User: The target is a response regulator from Maricaulis, possibly just one domain of it, and the binder is an antibody Fv.

Target sequence: MRAFDLSRLNILLLDDSHSIRVVLKTLLRGLGVSRIYESRDSEEALVTARLCRPDLVLLDHDLGMSSGLEAIRRFRDPVHSPDAGLPIIFLAPPSLPHLARAAESAGADAILPKPVNAATLGQRIDHLMRTGSRCDAPAFSRSA

Starting design: VH: EVTLKESGPALVKPTQTLTLTCTFSGFPLSDDFMMVGWIRQPPGKALEWLANIDSNDEKEYNPSLKNRLTISKDTSKNQVVLTMTNMDPVDTATYYCARGIISKFDVWGQGTMVTVSS VL: DIQMTQSPSSLSASVGDRVTITCLASEDISGVLAWYQQKPGKAPKLLIYAASKLQSGVPSRFSGSGSGTDYTLTISSLQPEDFATYYCQQSGTDSWTFGGGTKVEIK

This is the structural model for those sequences.
Amino acid sequence: MRAFDLSRLNILLLDDSHSIRVVLKTLLRGLGVSRIYESRDSEEALVTARLCRPDLVLLDHDLGMSSGLEAIRRFRDPVHSPDAGLPIIFLAPPSLPHLARAAESAGADAILPKPVNAATLGQRIDHLMRTGSRCDAPAFSRSA
Amino acid sequence: EVTLKESGPALVKPTQTLTLTCTFSGFPLSDDFMMVGWIRQPPGKALEWLANIDSNDEKEYNPSLKNRLTISKDTSKNQVVLTMTNMDPVDTATYYCARGIISKFDVWGQGTMVTVSS
Amino acid sequence: DIQMTQSPSSLSASVGDRVTITCLASEDISGVLAWYQQKPGKAPKLLIYAASKLQSGVPSRFSGSGSGTDYTLTISSLQPEDFATYYCQQSGTDSWTFGGGTKVEIK
């Protein structure tokens, strides 16, 4: 199976920290992602998801005034979410294993350790898009 | 392919210390959220969790056995070692090591039977 | 320390039957629950994790559900190879706890 073409993805970042979102955007652009949407809290993220229809969400554990765990639950609630099956990559420090367990049970599709690096981020996005693709998923790369 | 294999004595006398070694391959115990755990099962009885150790050397112990258990790892040898002190005939069981990922044990060793008897 | 109460302790069913096994946690474990199958003389095999997520390679006739303290494993159409003992396991607290097991006998 060929690697998924990341340049066609719409990715939503959910993190309350501007500086962290800058780092994540830099990593994603280095991987070839050009369509990146930003949100600071779950309310804004759900509105953005409805309007922009991202292919996946990168979701931080700590959203300042609220938790990333609660944001997962909101995305999974079909009453409030435009797409209750939207792929979610949850970002968590490995020193907090209870957090990873809680996120997995709340409906995260993958969990990445913080600090995030380009290699693991790219591999996890590629894996999710290849295995969890929706009916209208973008075509895979044809560079060969 | 991920594999784990338990090794240690088949027979231990009461009051002795049991030392079990889990030798694993197919994964590095350096990936975040990975761990190796020990679980035992007395003949005809339920599974009982003993201890976990993760890639960051964080350890979790069954609170009812904590005073008797020590878990450690040697990542250069792909080994995890469990030590259980003051063995008693009620500790007779099959002892398993297993790979843990986040919330689950997804790959198990075949188990090793340990009998505690005079 | 958290207790996991699994019921029934044993059951008999025919091939093709729908089988339901329950686990009750003594406190809220927030869906952090796994189900294992164990055949005689063999190591346990993971079926379900995070209450409802199917492990890779496990037949789709197995499903899990539940939240809070109440959890259920369902086998939608029992097959001859499903003769085994089933265990739930929580890891939603600082300890890992197995249920007492449910022995499923065919026929």

Where do they meet?

Reply: The site centres on a helical stretch bearing Ala100, Arg101, Glu104 and Ser105, beside a nonpolar patch formed by Pro94, Ile111 and Pro113. All structures and binding outcomes here come from computation, not measurement. Target residues have no prefix, while H: and L: mark the binder's heavy and light chains, each numbered sequentially.

User: What does L:Gly92→Tyr, in CDR-L3, do in the first round?

Reply: It ranks better than the start and is carried forward. Glycine has no steady target contact, and tyrosine only grazes His98. The binder shifts, and H:Glu60 loses its salt bridge to Arg101. Replacing a flexible glycine may steady the loop, but the contacts don't explain the gain.

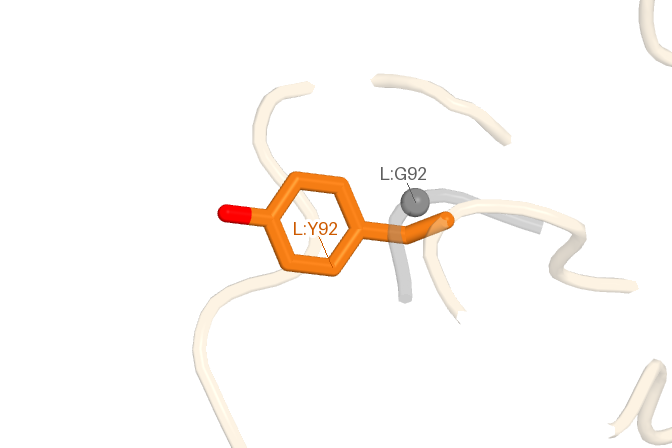
L:Gly92→Tyr, with the old residue gray and the new orange; target residues, blue in close-ups, are too distant to appear here. Only one of the repeated predictions is pictured each time, with dashes for its possible hydrogen bonds; the description keeps to bonds found in a majority of the models.

User: How about H:Phe33→Ile in CDR-H1?

Reply: This is expected to hurt, so phenylalanine stays. Its ring lies against Ala92, Pro94, Ala100, Ile111 and Pro113, whereas isoleucine keeps only Ile111. The binder moves, gaining contacts such as an H:Asp31 salt bridge to Arg124 but losing others in CDR-L2. The smaller, branched side chain probably covers too little of the nonpolar patch.

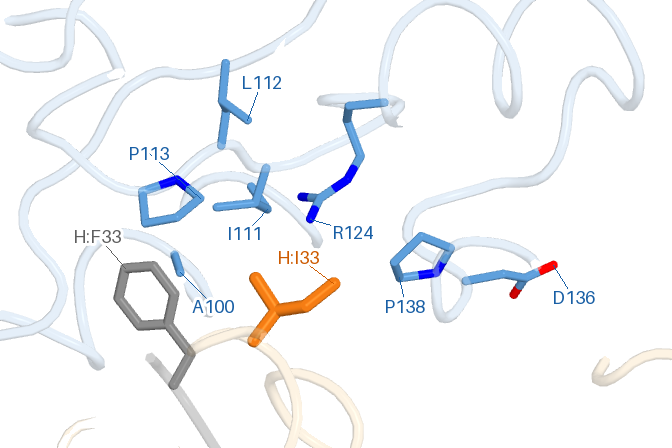
H:Phe33→Ile, with target residues including Ala100, Ile111, Pro113 and Arg124.

User: And L:Trp96→Tyr in CDR-L3?

Reply: It ranks far worse than the best design so far and is dropped. Tryptophan rests against Arg101, while the tyrosine variant has no reliable predicted placement. A broad aromatic face suits arginine's flat, charged end, and a smaller ring may support it less well.

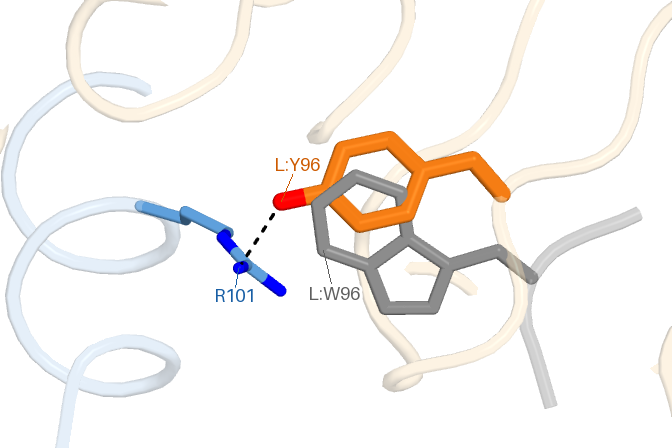
L:Trp96→Tyr beside the target's Arg101.

User: What happens with H:Ile102→Asp in CDR-H3?

Reply: The edit is expected to hurt badly and is not kept. Isoleucine nestles against Ala100, Arg101, Glu104 and Ile111, and its backbone hydrogen-bonds to Arg101. With aspartate, the arrangement of the complex becomes uncertain. It plausibly removes nonpolar packing while putting a negative charge near Glu104.

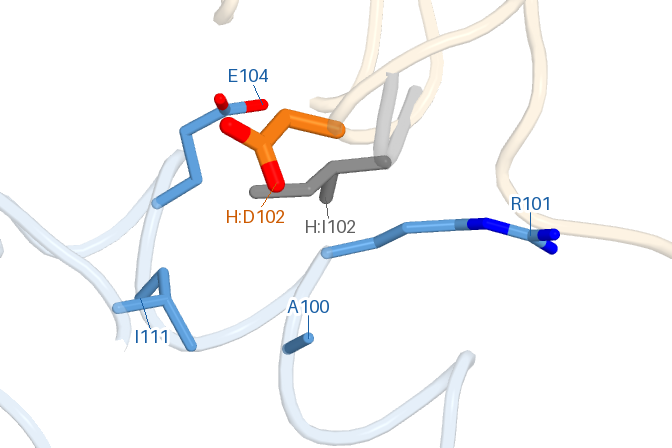
H:Ile102→Asp laid onto the earlier design's pose, with Ala100, Arg101, Glu104 and Ile111.

User: How does L:Ser91→Thr in CDR-L3 compare?

Reply: It ranks about the same, so serine remains. Both residues hydrogen-bond to Arg101 through the backbone, which may be why an extra methyl group matters little. L:Tyr92 settles against His98, with no evident benefit.

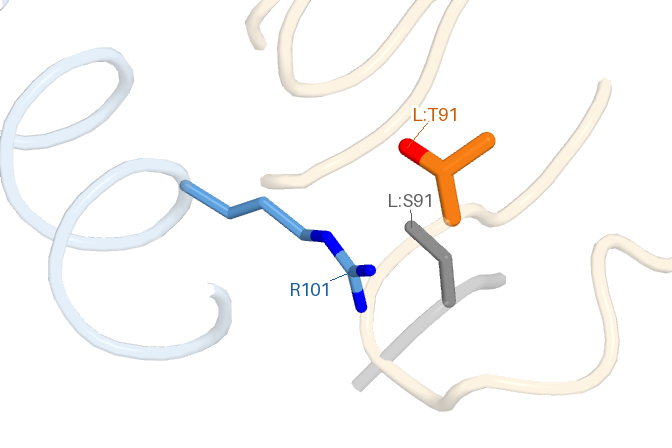
L:Ser91→Thr next to Arg101.

User: What about L:Thr93→Ser in the same loop?

Reply: The ranking is essentially unchanged, and threonine stays. Either residue only brushes Arg101, so threonine's methyl group seems to contribute little.

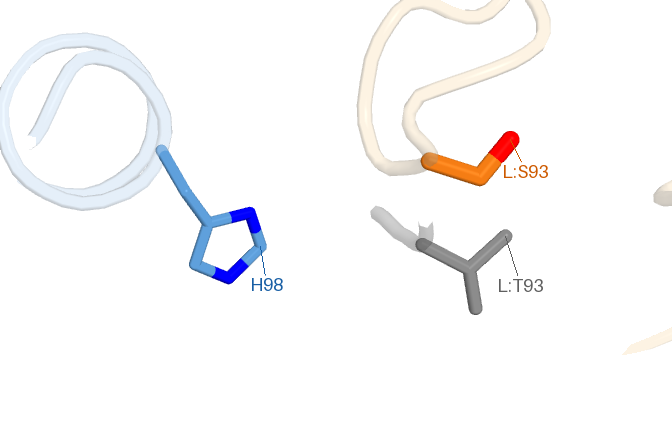
L:Thr93→Ser with the target's His98.

User: What comes of H:Ser103→Asp in CDR-H3?

Reply: That variant ranks far worse and is set aside. Serine sits against Arg101 and hydrogen-bonds to Glu104; the aspartate variant cannot be placed with confidence. A hydroxyl can donate a hydrogen bond to glutamate, whereas a second carboxylate would probably repel it.

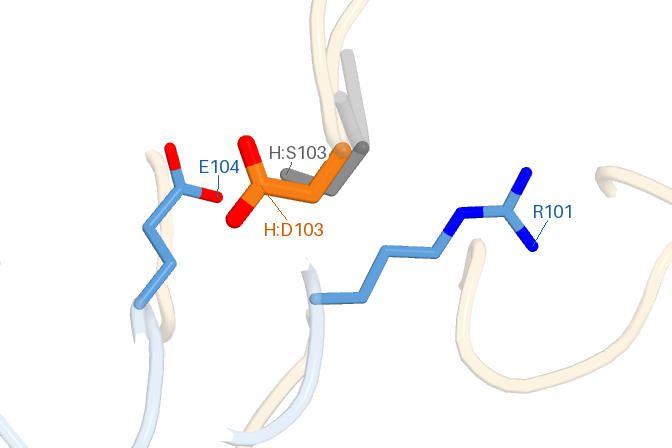
H:Ser103→Asp overlaid on the earlier design's pose, near Arg101 and Glu104.

User: How does the round with L:Ser30→Asp in CDR-L1 go?

Reply: This edit is expected to help, and it joins L:Tyr92 in the best design so far. Serine makes only glancing contact with Ser105. Aspartate forms a salt bridge with Arg73, and its backbone hydrogen-bonds to Ser105 as the binder shifts. Pairing with that positive charge is the likely benefit.

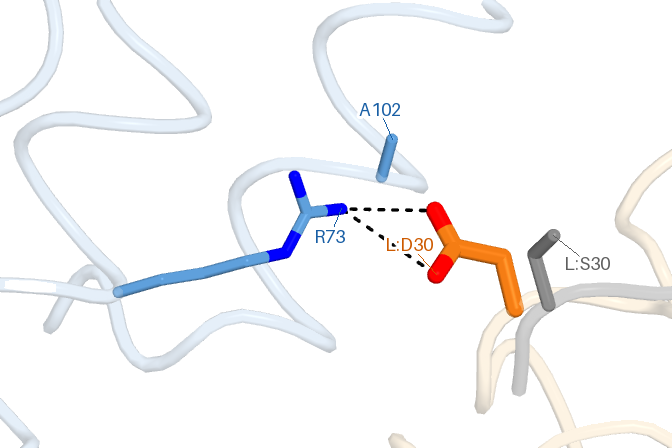
L:Ser30→Asp with Arg73 and Ala102.

User: And L:Ser91→Asp in CDR-L3?

Reply: It ranks far worse, so serine is retained. Serine's backbone bonds to Arg101, but the variant gives no dependable structure for comparison. Since threonine is tolerated, the position may accept a small neutral group yet be too enclosed for a charge, even with arginine nearby.

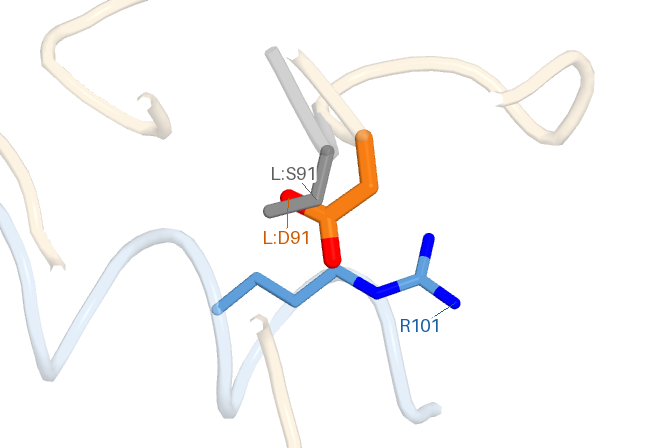
L:Ser91→Asp beside Arg101.

User: What does H:Met35→Tyr in CDR-H1 do?

Reply: The variant ranks better and becomes the best design so far. Methionine makes no consistent target contact, while tyrosine hydrogen-bonds to Arg101. H:Phe33 also gains contact with Pro97, although L:Asp30 loses its backbone bond to Ser105. The rigid ring probably helps by holding a hydroxyl within reach of the arginine.

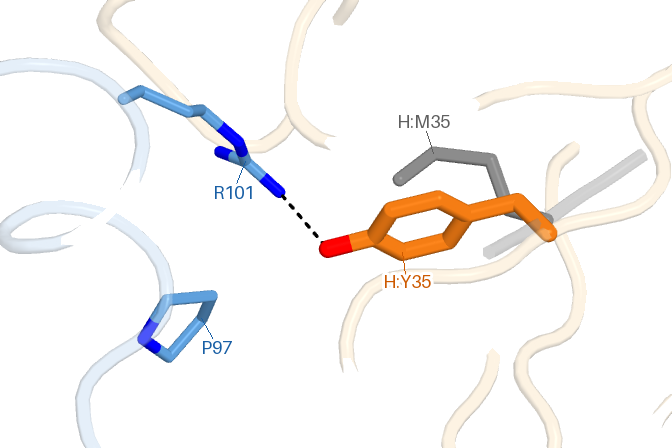
H:Met35→Tyr with Pro97 and Arg101.

User: How does L:Val32→Ala in CDR-L1 fare?

Reply: It is expected to hurt, and valine stays. Valine presses against Arg101, whereas alanine merely skims Ser105. The backbone bonds from H:Ile102 and L:Thr93 to Arg101 disappear, as does L:Ala50's contact with Ser105. Valine may brace the arginine where its other partners can reach it.

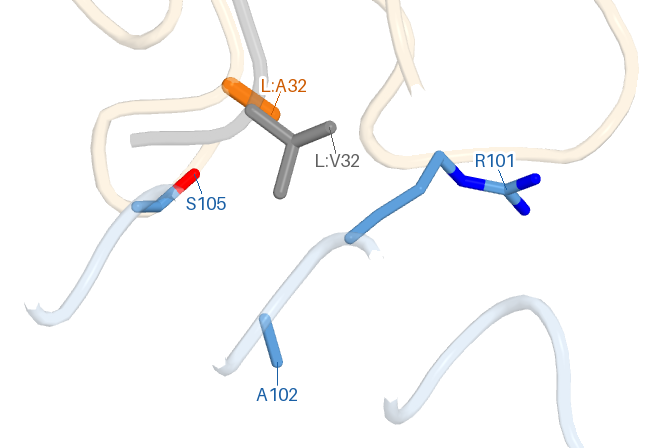
L:Val32→Ala with Arg101, Ala102 and Ser105.

User: And L:Val32→Tyr at that position?

Reply: Tyrosine ranks far worse than valine and is discarded. Valine's fit against Arg101 gives way to a complex too uncertain to interpret. Taken with alanine, this suggests a space that needs filling but cannot hold a large ring.

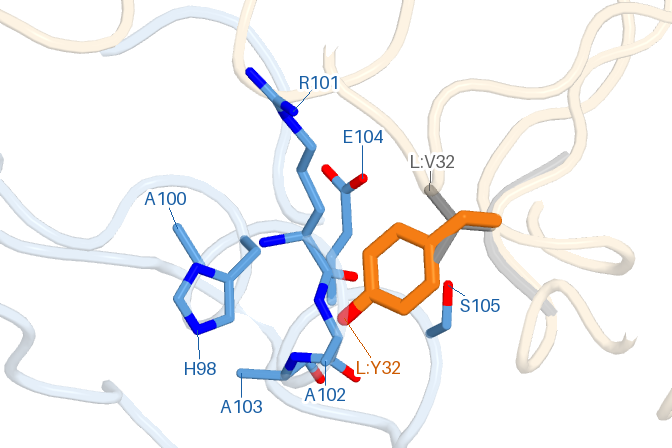
L:Val32→Tyr laid onto the earlier design's pose, with target residues including His98, Arg101, Glu104 and Ser105.

User: What does L:Trp96→Tyr do now that L:Asp30 and H:Tyr35 are present?

Reply: It ranks worse, so tryptophan is kept. Tyrosine hydrogen-bonds to Arg101 in place of tryptophan's packing, but H:Tyr35 and the H:Ile102 backbone lose their own bonds to that arginine. H:Phe33 also leaves Pro97, while H:Ile101 gains contact with Phe140. Both rounds with this edit suggest that the larger ring supports Arg101 better.

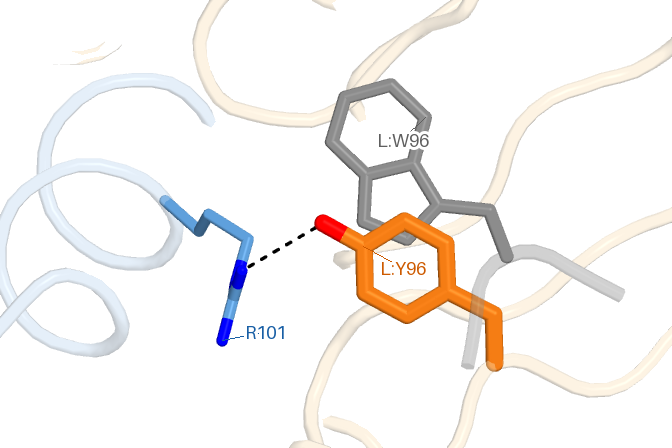
L:Trp96→Tyr shown with Arg101.

User: What about H:Ile102→Val in CDR-H3?

Reply: It comes out about level, and isoleucine remains. Valine loses contact with Ile111 but preserves the packing against Ala100, Arg101 and Glu104, along with the backbone bond. Set beside the aspartate result, this suggests that nonpolar character matters more than exact length.

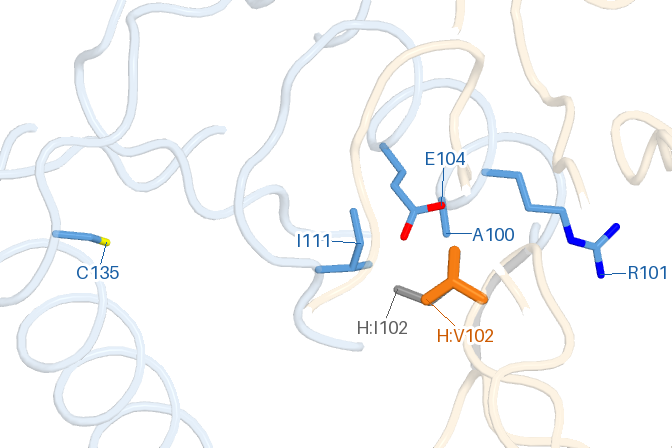
H:Ile102→Val with Ala100, Arg101, Glu104, Ile111 and Cys135.

User: And its neighbour, with H:Ile101→Ser?

Reply: This is expected to hurt greatly and is not adopted. Isoleucine lies against Ala137 in a target loop, and the serine variant has no trustworthy placement. That modest contact hardly explains so large a drop; isoleucine may also help shape CDR-H3.

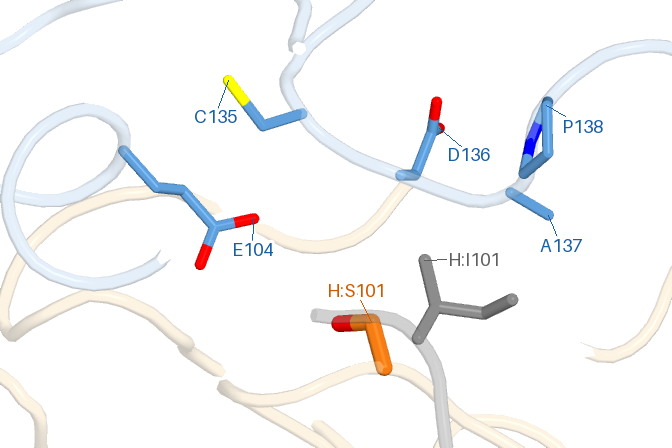
H:Ile101→Ser overlaid on the earlier design's pose, with Glu104 and Cys135 through Pro138.

User: What is the effect of L:Ser91→Gly in CDR-L3?

Reply: Glycine ranks worse, leaving serine in place. The backbone bond to Arg101 fades to a light touch. L:Trp96 comes away from Arg101 and L:Ala50 from Ser105, though L:Asp30 regains its backbone bond to Ser105. Glycine's flexibility may loosen a loop that serine or threonine keeps in shape.

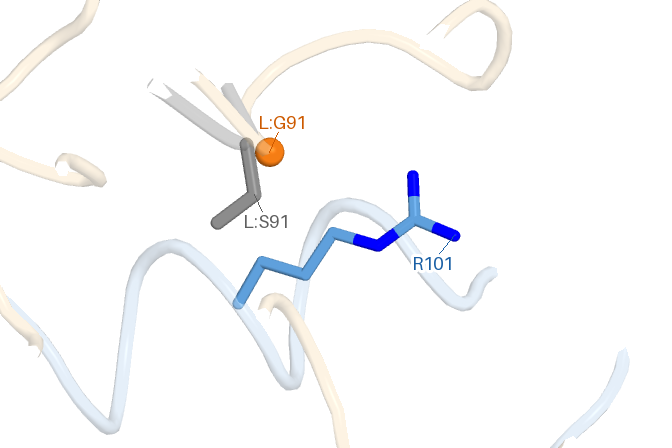
L:Ser91→Gly near Arg101.

User: Which design ranks best overall?

Reply: The one combining L:Gly92→Tyr, L:Ser30→Asp and H:Met35→Tyr. It ranks far better than the start, and its interface is predicted with moderate confidence.

Final design: VH: EVTLKESGPALVKPTQTLTLTCTFSGFPLSDDFMYVGWIRQPPGKALEWLANIDSNDEKEYNPSLKNRLTISKDTSKNQVVLTMTNMDPVDTATYYCARGIISKFDVWGQGTMVTVSS VL: DIQMTQSPSSLSASVGDRVTITCLASEDIDGVLAWYQQKPGKAPKLLIYAASKLQSGVPSRFSGSGSGTDYTLTISSLQPEDFATYYCQQSYTDSWTFGGGTKVEIK

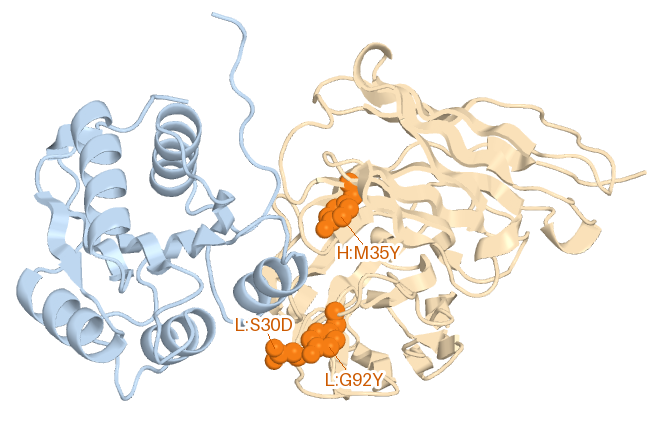
The whole final complex, with the target pale blue, the binder pale orange and side chains that differ from the start as orange spheres.

User: What does this target want from a binder?

Reply: The predictions favor, above all, a close-fitting cradle for Arg101. That means a broad aromatic ring at L:Trp96, a medium nonpolar side chain at L:Val32, a hydrogen-bonding tyrosine at H:Tyr35, and isoleucine or valine at H:102. Serine or threonine at L:91 supplies a backbone bond. In the final model, L:Thr93 adds another, and L:Asp94 forms a salt bridge to the same arginine.

Around that centre, they favor an aromatic H:Phe33 over the proline-rich patch, a nonpolar H:Ile101 by Ala137, and an acidic L:Asp30 facing Arg73. Glu104 is met by the hydroxyl of H:Ser103 and the positive charge of H:Lys104. Tyrosine is preferred to glycine at L:92, for unclear reasons.

They disfavor aspartate at H:102, H:103 or L:91, however close Arg101 lies, as well as glycine at L:91 and either alanine or tyrosine at L:32. They also weigh against trading the large rings of H:Phe33 and L:Trp96 for smaller side chains, or making H:Ile101 small and polar.